User: The target is an XdhC family protein from a Thermoanaerobaculia bacterium: MTETVDSLLAASAAEGETVALATVVAGPGTGSRLLVWPAGHTFGDLGWPRLNQRVALYAEQMFDRGAGAPLIKRFAVPGAAEAEVRIDFLSGTAR

The starting antibody Fv, numbered sequentially along each chain, is: VH: EVQLQQSGAELVKPGASVKISCKASGYDFEYSVINWVKQSRGKSLEWIGYIDYLDGETNYNQRFKGKATLTVDKSSSTAYIQLNSLTSEDSAVYYCARSRSNNPRLFRYWGQGTSVTVSS VL: DIVMTQTTSSLSASLGDRVTISCRASQDIEDGLNWYQQKPDGTVKLLLYYASDLISGVPSRFSGSGSGTDYSLTISNLEPEDIATYYCQQGEELPVTFGGGTKLEIK

Backbone model:
């Protein structure tokens, strides 16, 4: 079956698996999404490999702290621009 | 919490081999990349290479090809470095470090280091 | 190979001081620079990544700056726990390379 952000997010939710969903909400790449797992992998693309890496590492730090509230963070991207990225944390277990 | 536990100090003779372990605990690290770093006494850090935990793929610093062999045991969440044909120049502290698979060259978590002393 | 240069091998400063540790790359590394702290007991921790992104839990008195080939780590209001050696590291291209380290001592 073809995997998508939506199908993997639904699967993680159904299994109670910890995952973060990053979404560009303003700036270049608006609408792009990335899933981040504590196990070390990602799925999706925010538009740049470095943005994917920075967002994934930021989400990992939030996993370490047990943070569950949504947040918005700005990241520099090529072309002297910024992307605003919303990060939502999904957990099927207590935080 | 994430921890990388390395095996204990080694005192070995020139010409011997040594194998250092690096056991991960905390979250499941199935999609980890394990980097190995050498630090000779009083010197900087030198990257040896990395191994992809999932499929065992390796990337070596050319300076360590033939010297170091990286392996993983998925069932025990343990990575290994074997150092061959040891000389006094191999005396150092060896660290393992864990990276995310999408960022293999950033060392987020470090082991405590393993001292290897090669003496006659 | 990208050569990473930390020209100052050691610094001595007083508690409460501000210090700046420099790191230069032999070519543009596009902010792909990380900073590590090695305590006297050998413990190594990541402090900052991508030049200026602070790891959660690292005190805000640590900051990073720079771009292109020139980068720096600034530590303000020095505390006794800051006694360590600081290494810059590029991961922009293989092989991964580190600076020579800057040992910080507090008088």
């Amino acid at each position: 079956m073809t995997e998508t952000v939506d199908s993997l997010l639904a699967a993680s939710a159904a299994e109670g698996e910890t995952v973060a969903l990053a979404t560009v909400v303003a700036g270049p790449g608006t609408g792009s999404r990335l899933l981040v797992w504590p196990a070390g992998h990602t799925f999706g693309d925010l538009g740049w490999p470095r943005l994917n890496q920075r967002v994934a590492l930021y989400a990992e730090q939030m996993f370490d702290r047990g943070a569950g509230a949504p947040l918005i963070k700005r990241f520099a991207v090529p072309g002297a621009a910024e992307a605003e990225v919303r990060i939502d944390f999904l957990s099927g277990t207590a935080r | 919490e994430v921890q990388l536990q390395q095996s204990g100090a080694e005192l070995v003779k020139p010409g011997a081999s040594v194998k250092i372990s690096c056991k991960a605990s905390g979250y499941d690290f199935e999609y980890s990349v394990i980097n190995w770093v050498k630090q000779s006494r009083g010197k900087s850090l030198e990257w040896i290479g990395y191994i992809d935990y999932l499929d065992g793929e390796t990337n070596y610093n050319q300076r360590f090809k033939g010297k170091a062999t990286l392996t993983v045991d998925k069932s025990s969440s343990t990575a290994y470095i074997q150092l061959n044909s040891l000389t006094s120049e191999d005396s150092a502290v060896y660290y393992c470090a864990r990276s995310r698979s999408n960022n293999p060259r950033l060392f987020r978590y470090w082991g405590q280091g393993t001292s290897v002393t090669v003496s006659s | 190979d990208i050569v990473m240069t930390q020209t100052t091998s050691s610094l001595s400063a007083s508690l409460g001081d501000r210090v700046t540790i420099s790191c230069r790359a032999s070519q543009d590394i596009e902010d792909g620079l990380n900073w590590y702290q090695q305590k006297p007991d050998g413990t190594v921790k990541l402090l900052l990544y991508y030049a200026s992104d602070l790891i959660s839990g690292v005190p805000s008195r640590f900051s990073g700056s720079g771009s292109g080939t020139d980068y720096s780590l600034t530590i303000s209001n020095l505390e006794p726990e800051d006694i360590a050696t600081y290494y810059c590291q590029q991961g922009e291209e293989l092989p991964v390379t580190f600076g020579g380290g800057t040992k910080l001592e507090i008088k």

Expert: Every structure and binding outcome here is a prediction from a modeled interface, not a measurement.

User: What does VH V33→A/Y53→F/R100→Q/S101→E do?

Expert: VH V33 and Y53 make no steady contact. VH R100 and S101 hydrogen-bond to the target backbone, and R100 also pairs with target E60. The calculation strongly disfavors this variant. It yields no reliable pose, so contacts cannot explain the drop.

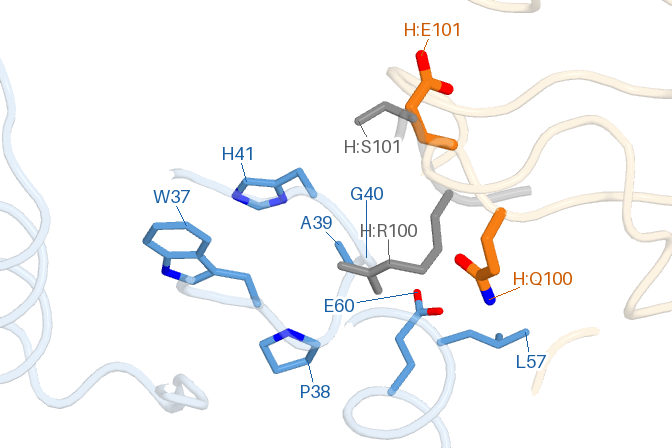
VH R100→Q/S101→E near target G40 and E60, with old side chains gray, new ones orange and target residues blue. Each close-up shows one of several predicted models, with close polar atoms joined by dashes; the text follows the consensus of the predictions, so the two can differ.

User: And VH Y109→F?

Expert: The tyrosine rests against target E60 and hydrogen-bonds to D64. Removing its hydroxyl is predicted to boost binding, making this the best design so far. Phenylalanine only grazes those residues, but VH R108 gains a salt bridge to target E60 and contact with Q61, which may explain the benefit.

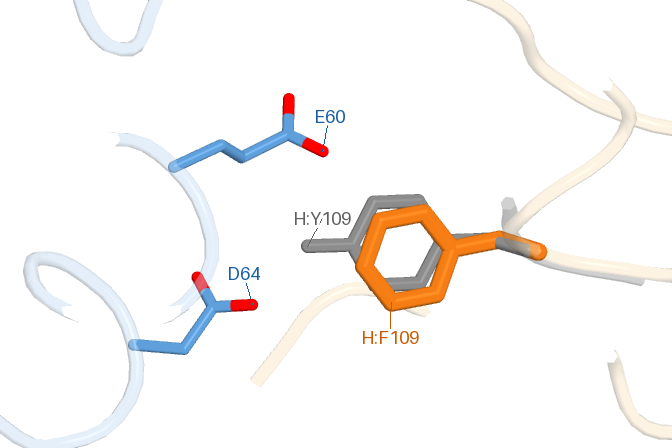
VH Y109→F beside target E60 and D64.

User: What about adding VH D28→N/R100→G and VL G32→S/L54→Y?

Expert: VH D28 touches target A39, and VH R100 holds target W37, H41 and E60. VL G32 and L54 skim target R50 and Q61. Predicted binding falls sharply. VL S32 gains a hydrogen bond to target R50, but glycine loses all the arginine's contacts, a plausible cause that is not isolated here.

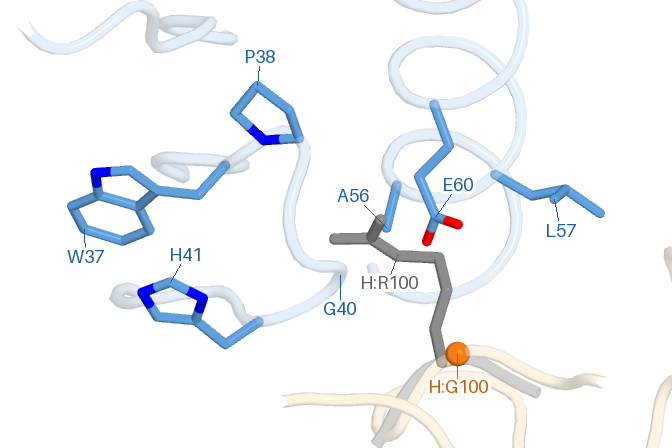
VH R100→G near target W37, H41 and E60.

User: How about VH R100→K/L106→M with VL D31→H?

Expert: Besides that same arginine, this replaces VH L106, lying against target L57, and VL D31, brushing target R50. The variant is heavily disfavored. Lysine keeps the salt bridge but bonds to the backbone of target P38 instead of W37 and H41, while the other two positions keep their contacts. Charge alone may not replace arginine's branched hydrogen-bond donors.

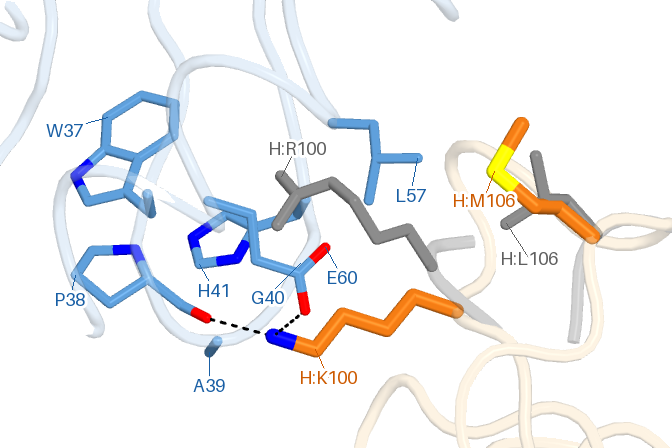
VH R100→K/L106→M near target P38, L57 and E60.

User: And VH R100→L/N102→T with VL S56→D?

Expert: VH R100 bridges target backbone and E60, VH N102 meets target T42 and Q53, and VL S56 bonds to target Q61 and R65. The combination is predicted to diminish binding. Threonine preserves its contacts and aspartate pairs with target R65, but leucine offers only nonpolar contact, so the missing arginine bonds may outweigh that pairing.

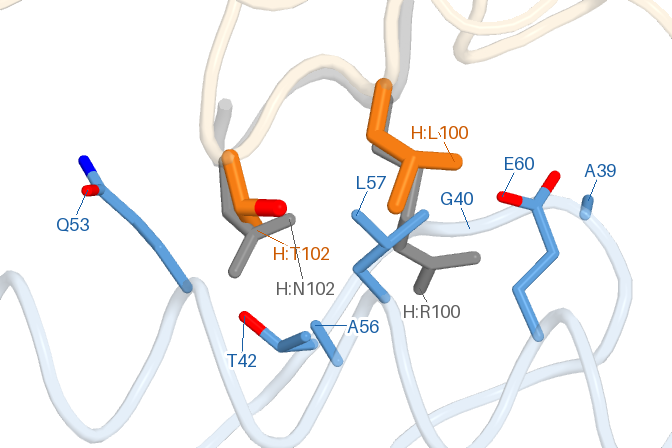
VH R100→L/N102→T near target G40, T42, Q53 and E60.

User: What happens with VL Y50→F?

Expert: This tyrosine lies against target R50 and R54. The calculation disfavors the mutation. Phenylalanine keeps both contacts and adds target Q53, yet VH loses hydrogen bonds to target A39 and H41. The local contacts do not explain the decline.

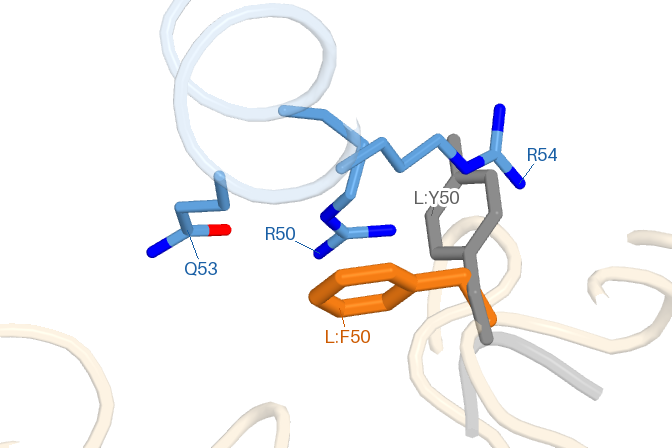
VL Y50→F beside target R50, Q53 and R54.

User: And VH N102→Y?

Expert: The asparagine, in CDR-H3, touches target T42 and bonds through its backbone to target Q53. Predicted binding is about unchanged, so the mutation is not kept. Tyrosine additionally reaches target A56, L57 and E60, but nearby hydrogen bonds to the target backbone rearrange, perhaps offsetting the gain.

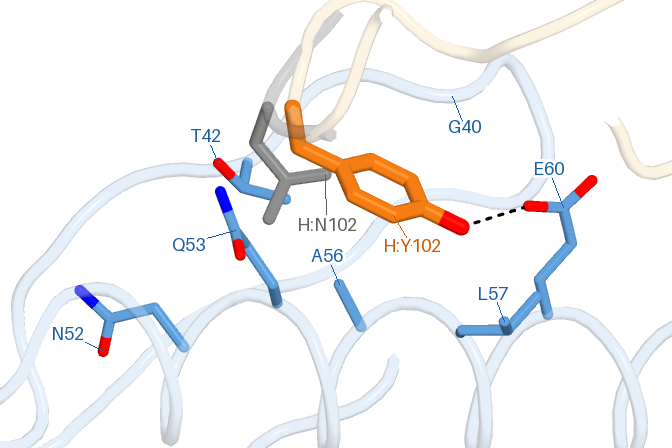
VH N102→Y among target T42, A56, L57 and E60.

User: What about VH E30→T/D52→S/N102→Y with VL E30→D?

Expert: VH E30 and D52 lack stable contacts, VH N102 meets target T42 and Q53, and the VL E30 backbone bonds to target R50. The calculation is essentially indifferent, and the variant is set aside. Tyrosine makes the same added contacts, VL D30 hardly reaches target R50, and the other two remain unengaged.

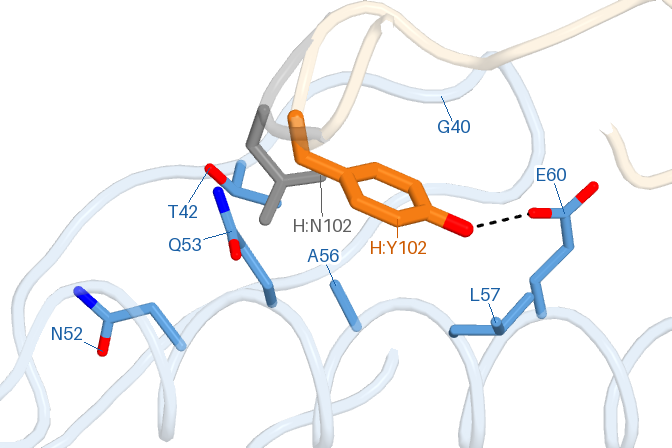
VH N102→Y near target T42, Q53 and E60.

User: And VL E30→D alone?

Expert: The glutamate holds target R50 through a backbone hydrogen bond. Shortening it leaves predicted binding level, so glutamate stays. Aspartate adds a salt bridge to that arginine, possibly worth little because water competes for surface charges.

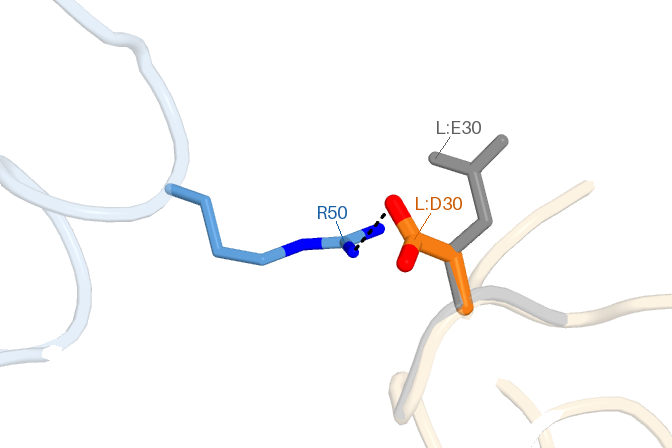
VL E30→D beside target R50.

User: How does VH R98→H/N103→S/L106→T with VL Y49→D fare?

Expert: VH R98 engages target A39 and E60, and VH N103 touches target Q53. VH L106 and VL Y49 cover target L57, with the tyrosine also bonding to target Q61. The variant is predicted to diminish binding greatly. No dependable complex emerges, though putting polar groups around that leucine may be costly.

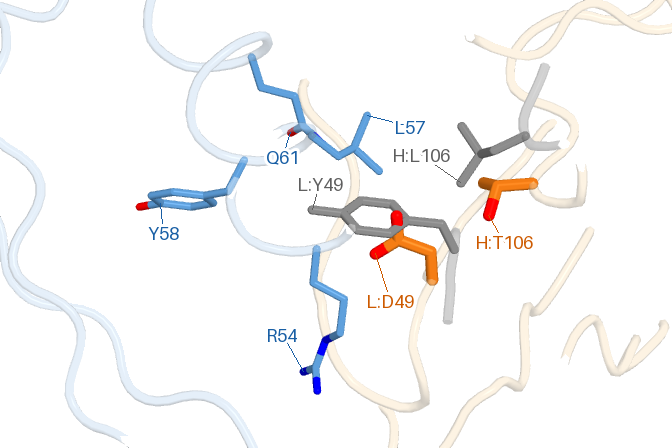
VL Y49→D and VH L106→T near target L57 and Q61.

User: And VL I29→H/D53→Y/S56→E?

Expert: VL I29 grazes target R50, VL D53 pairs with target R54, and VL S56 bonds to target Q61 and R65. This set is strongly disfavored. Its placement is uncertain, so blaming the removed salt bridge is only a guess.

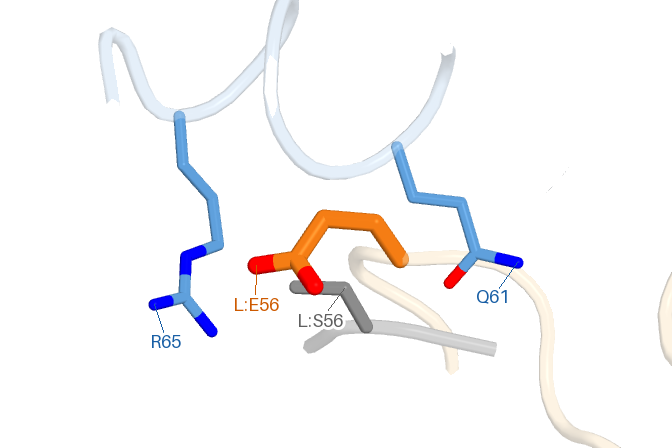
VL S56→E beside target Q61 and R65.

User: What about VH N102→Y with VL G32→A/I55→M?

Expert: VH N102 contacts target T42 and Q53, while VL G32 and I55 only brush target R50 and Q61. The calculation favors this variant, which becomes the best design so far. Tyrosine lies along the target helix, hydrogen-bonding to E60 and the L57 backbone. Methionine settles against target Q61, and alanine stays peripheral. Since tyrosine alone is neutral, the VL mutations probably contribute, independently or together with it.

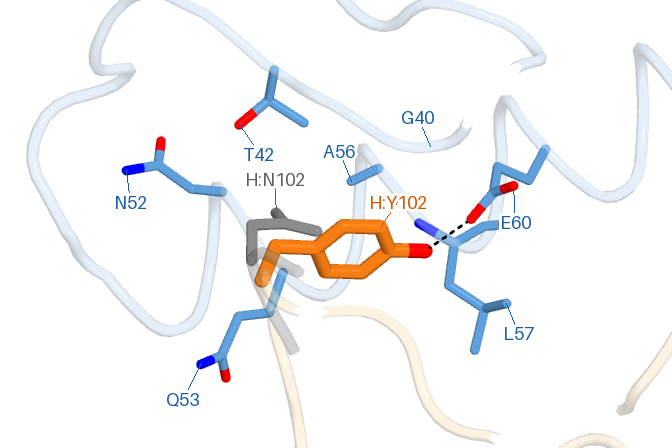
VH N102→Y beside target Q53, A56, L57 and E60.

User: From there, what does VH S101→E/R105→K with VL E30→D/E92→N do?

Expert: Neither VH residue has a steady contact now, and both VL glutamates engage target R50. The mutations are predicted to boost binding, and all four carry forward. The salt bridge to target R50 moves from VL position 92 to VL D30, while VL N92 supplies a hydrogen bond. That arrangement may suit the arginine better, though the VH mutations could help without touching the target.

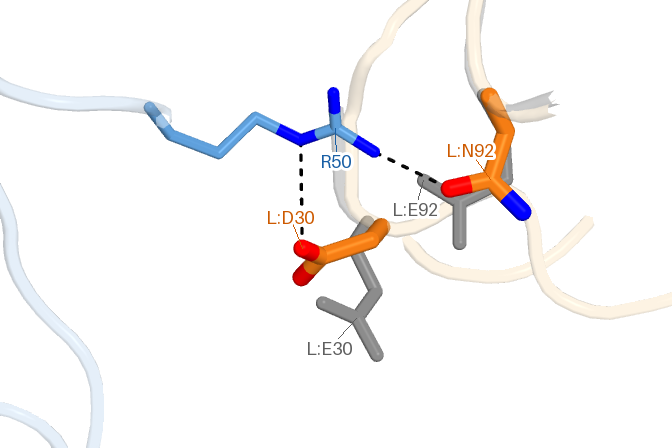
VL E30→D/E92→N around target R50.

User: And VH Y102→K?

Expert: The ring spans target T42, A56, L57 and E60. Replacing it is predicted to diminish binding severely. Lysine retains only the backbone bond to target Q53. It loses even the target T42 contact that asparagine makes, and its charge may sit poorly near VH R100.

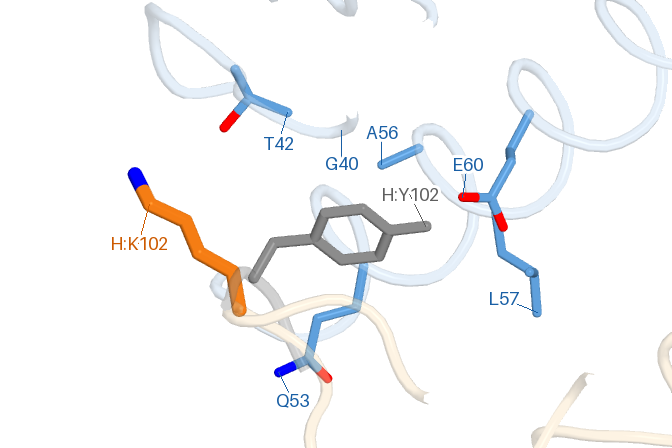
VH Y102→K near target T42, Q53 and E60.

User: What about VL Y49→I?

Expert: This framework tyrosine covers target L57 and hydrogen-bonds to Q61. The mutation is disfavored by the calculation. Isoleucine still touches the leucine but cannot make the hydrogen bond, a likely reason for the loss.

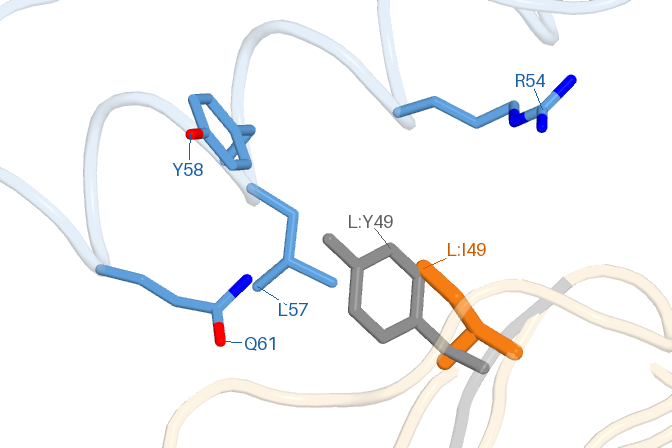
VL Y49→I beside target L57 and Q61.

User: Which design is best overall?

Expert: It carries VH S101→E/N102→Y/R105→K/Y109→F and VL E30→D/G32→A/I55→M/E92→N, and is predicted to bind far better than the start: VH: EVQLQQSGAELVKPGASVKISCKASGYDFEYSVINWVKQSRGKSLEWIGYIDYLDGETNYNQRFKGKATLTVDKSSSTAYIQLNSLTSEDSAVYYCARSREYNPKLFRFWGQGTSVTVSS VL: DIVMTQTTSSLSASLGDRVTISCRASQDIDDALNWYQQKPDGTVKLLLYYASDLMSGVPSRFSGSGSGTDYSLTISNLEPEDIATYYCQQGNELPVTFGGGTKLEIK

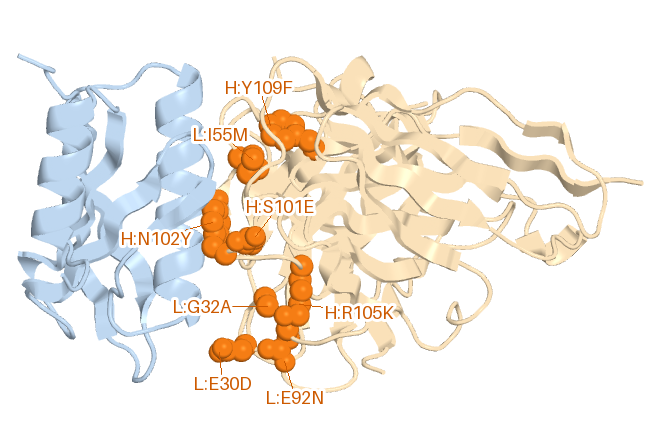
The final complex, with the target pale blue, the binder pale orange and mutated side chains as orange spheres.

User: What does this target want from a binder?

Expert: The predictions favor arginine at VH 100, linking target E60 to the backbone around P38 and A39. They favor tyrosine at VH 102 along the target helix when accompanied by VL A32 and M55, and phenylalanine over tyrosine at VH 109. In the preferred model, VH L106 and VL Y49 give target L57 hydrophobic cover, with that tyrosine also bonding to target Q61. Charged and polar partners complete the interface: VL D30 and N92 for target R50, VL D53 for target R54, and VH R108 for target D64.

The calculations argue against lysine at VH 102, isoleucine at VL 49 and phenylalanine at VL 50. Every variant replacing VH R100 is also disfavored, although each carries other mutations too.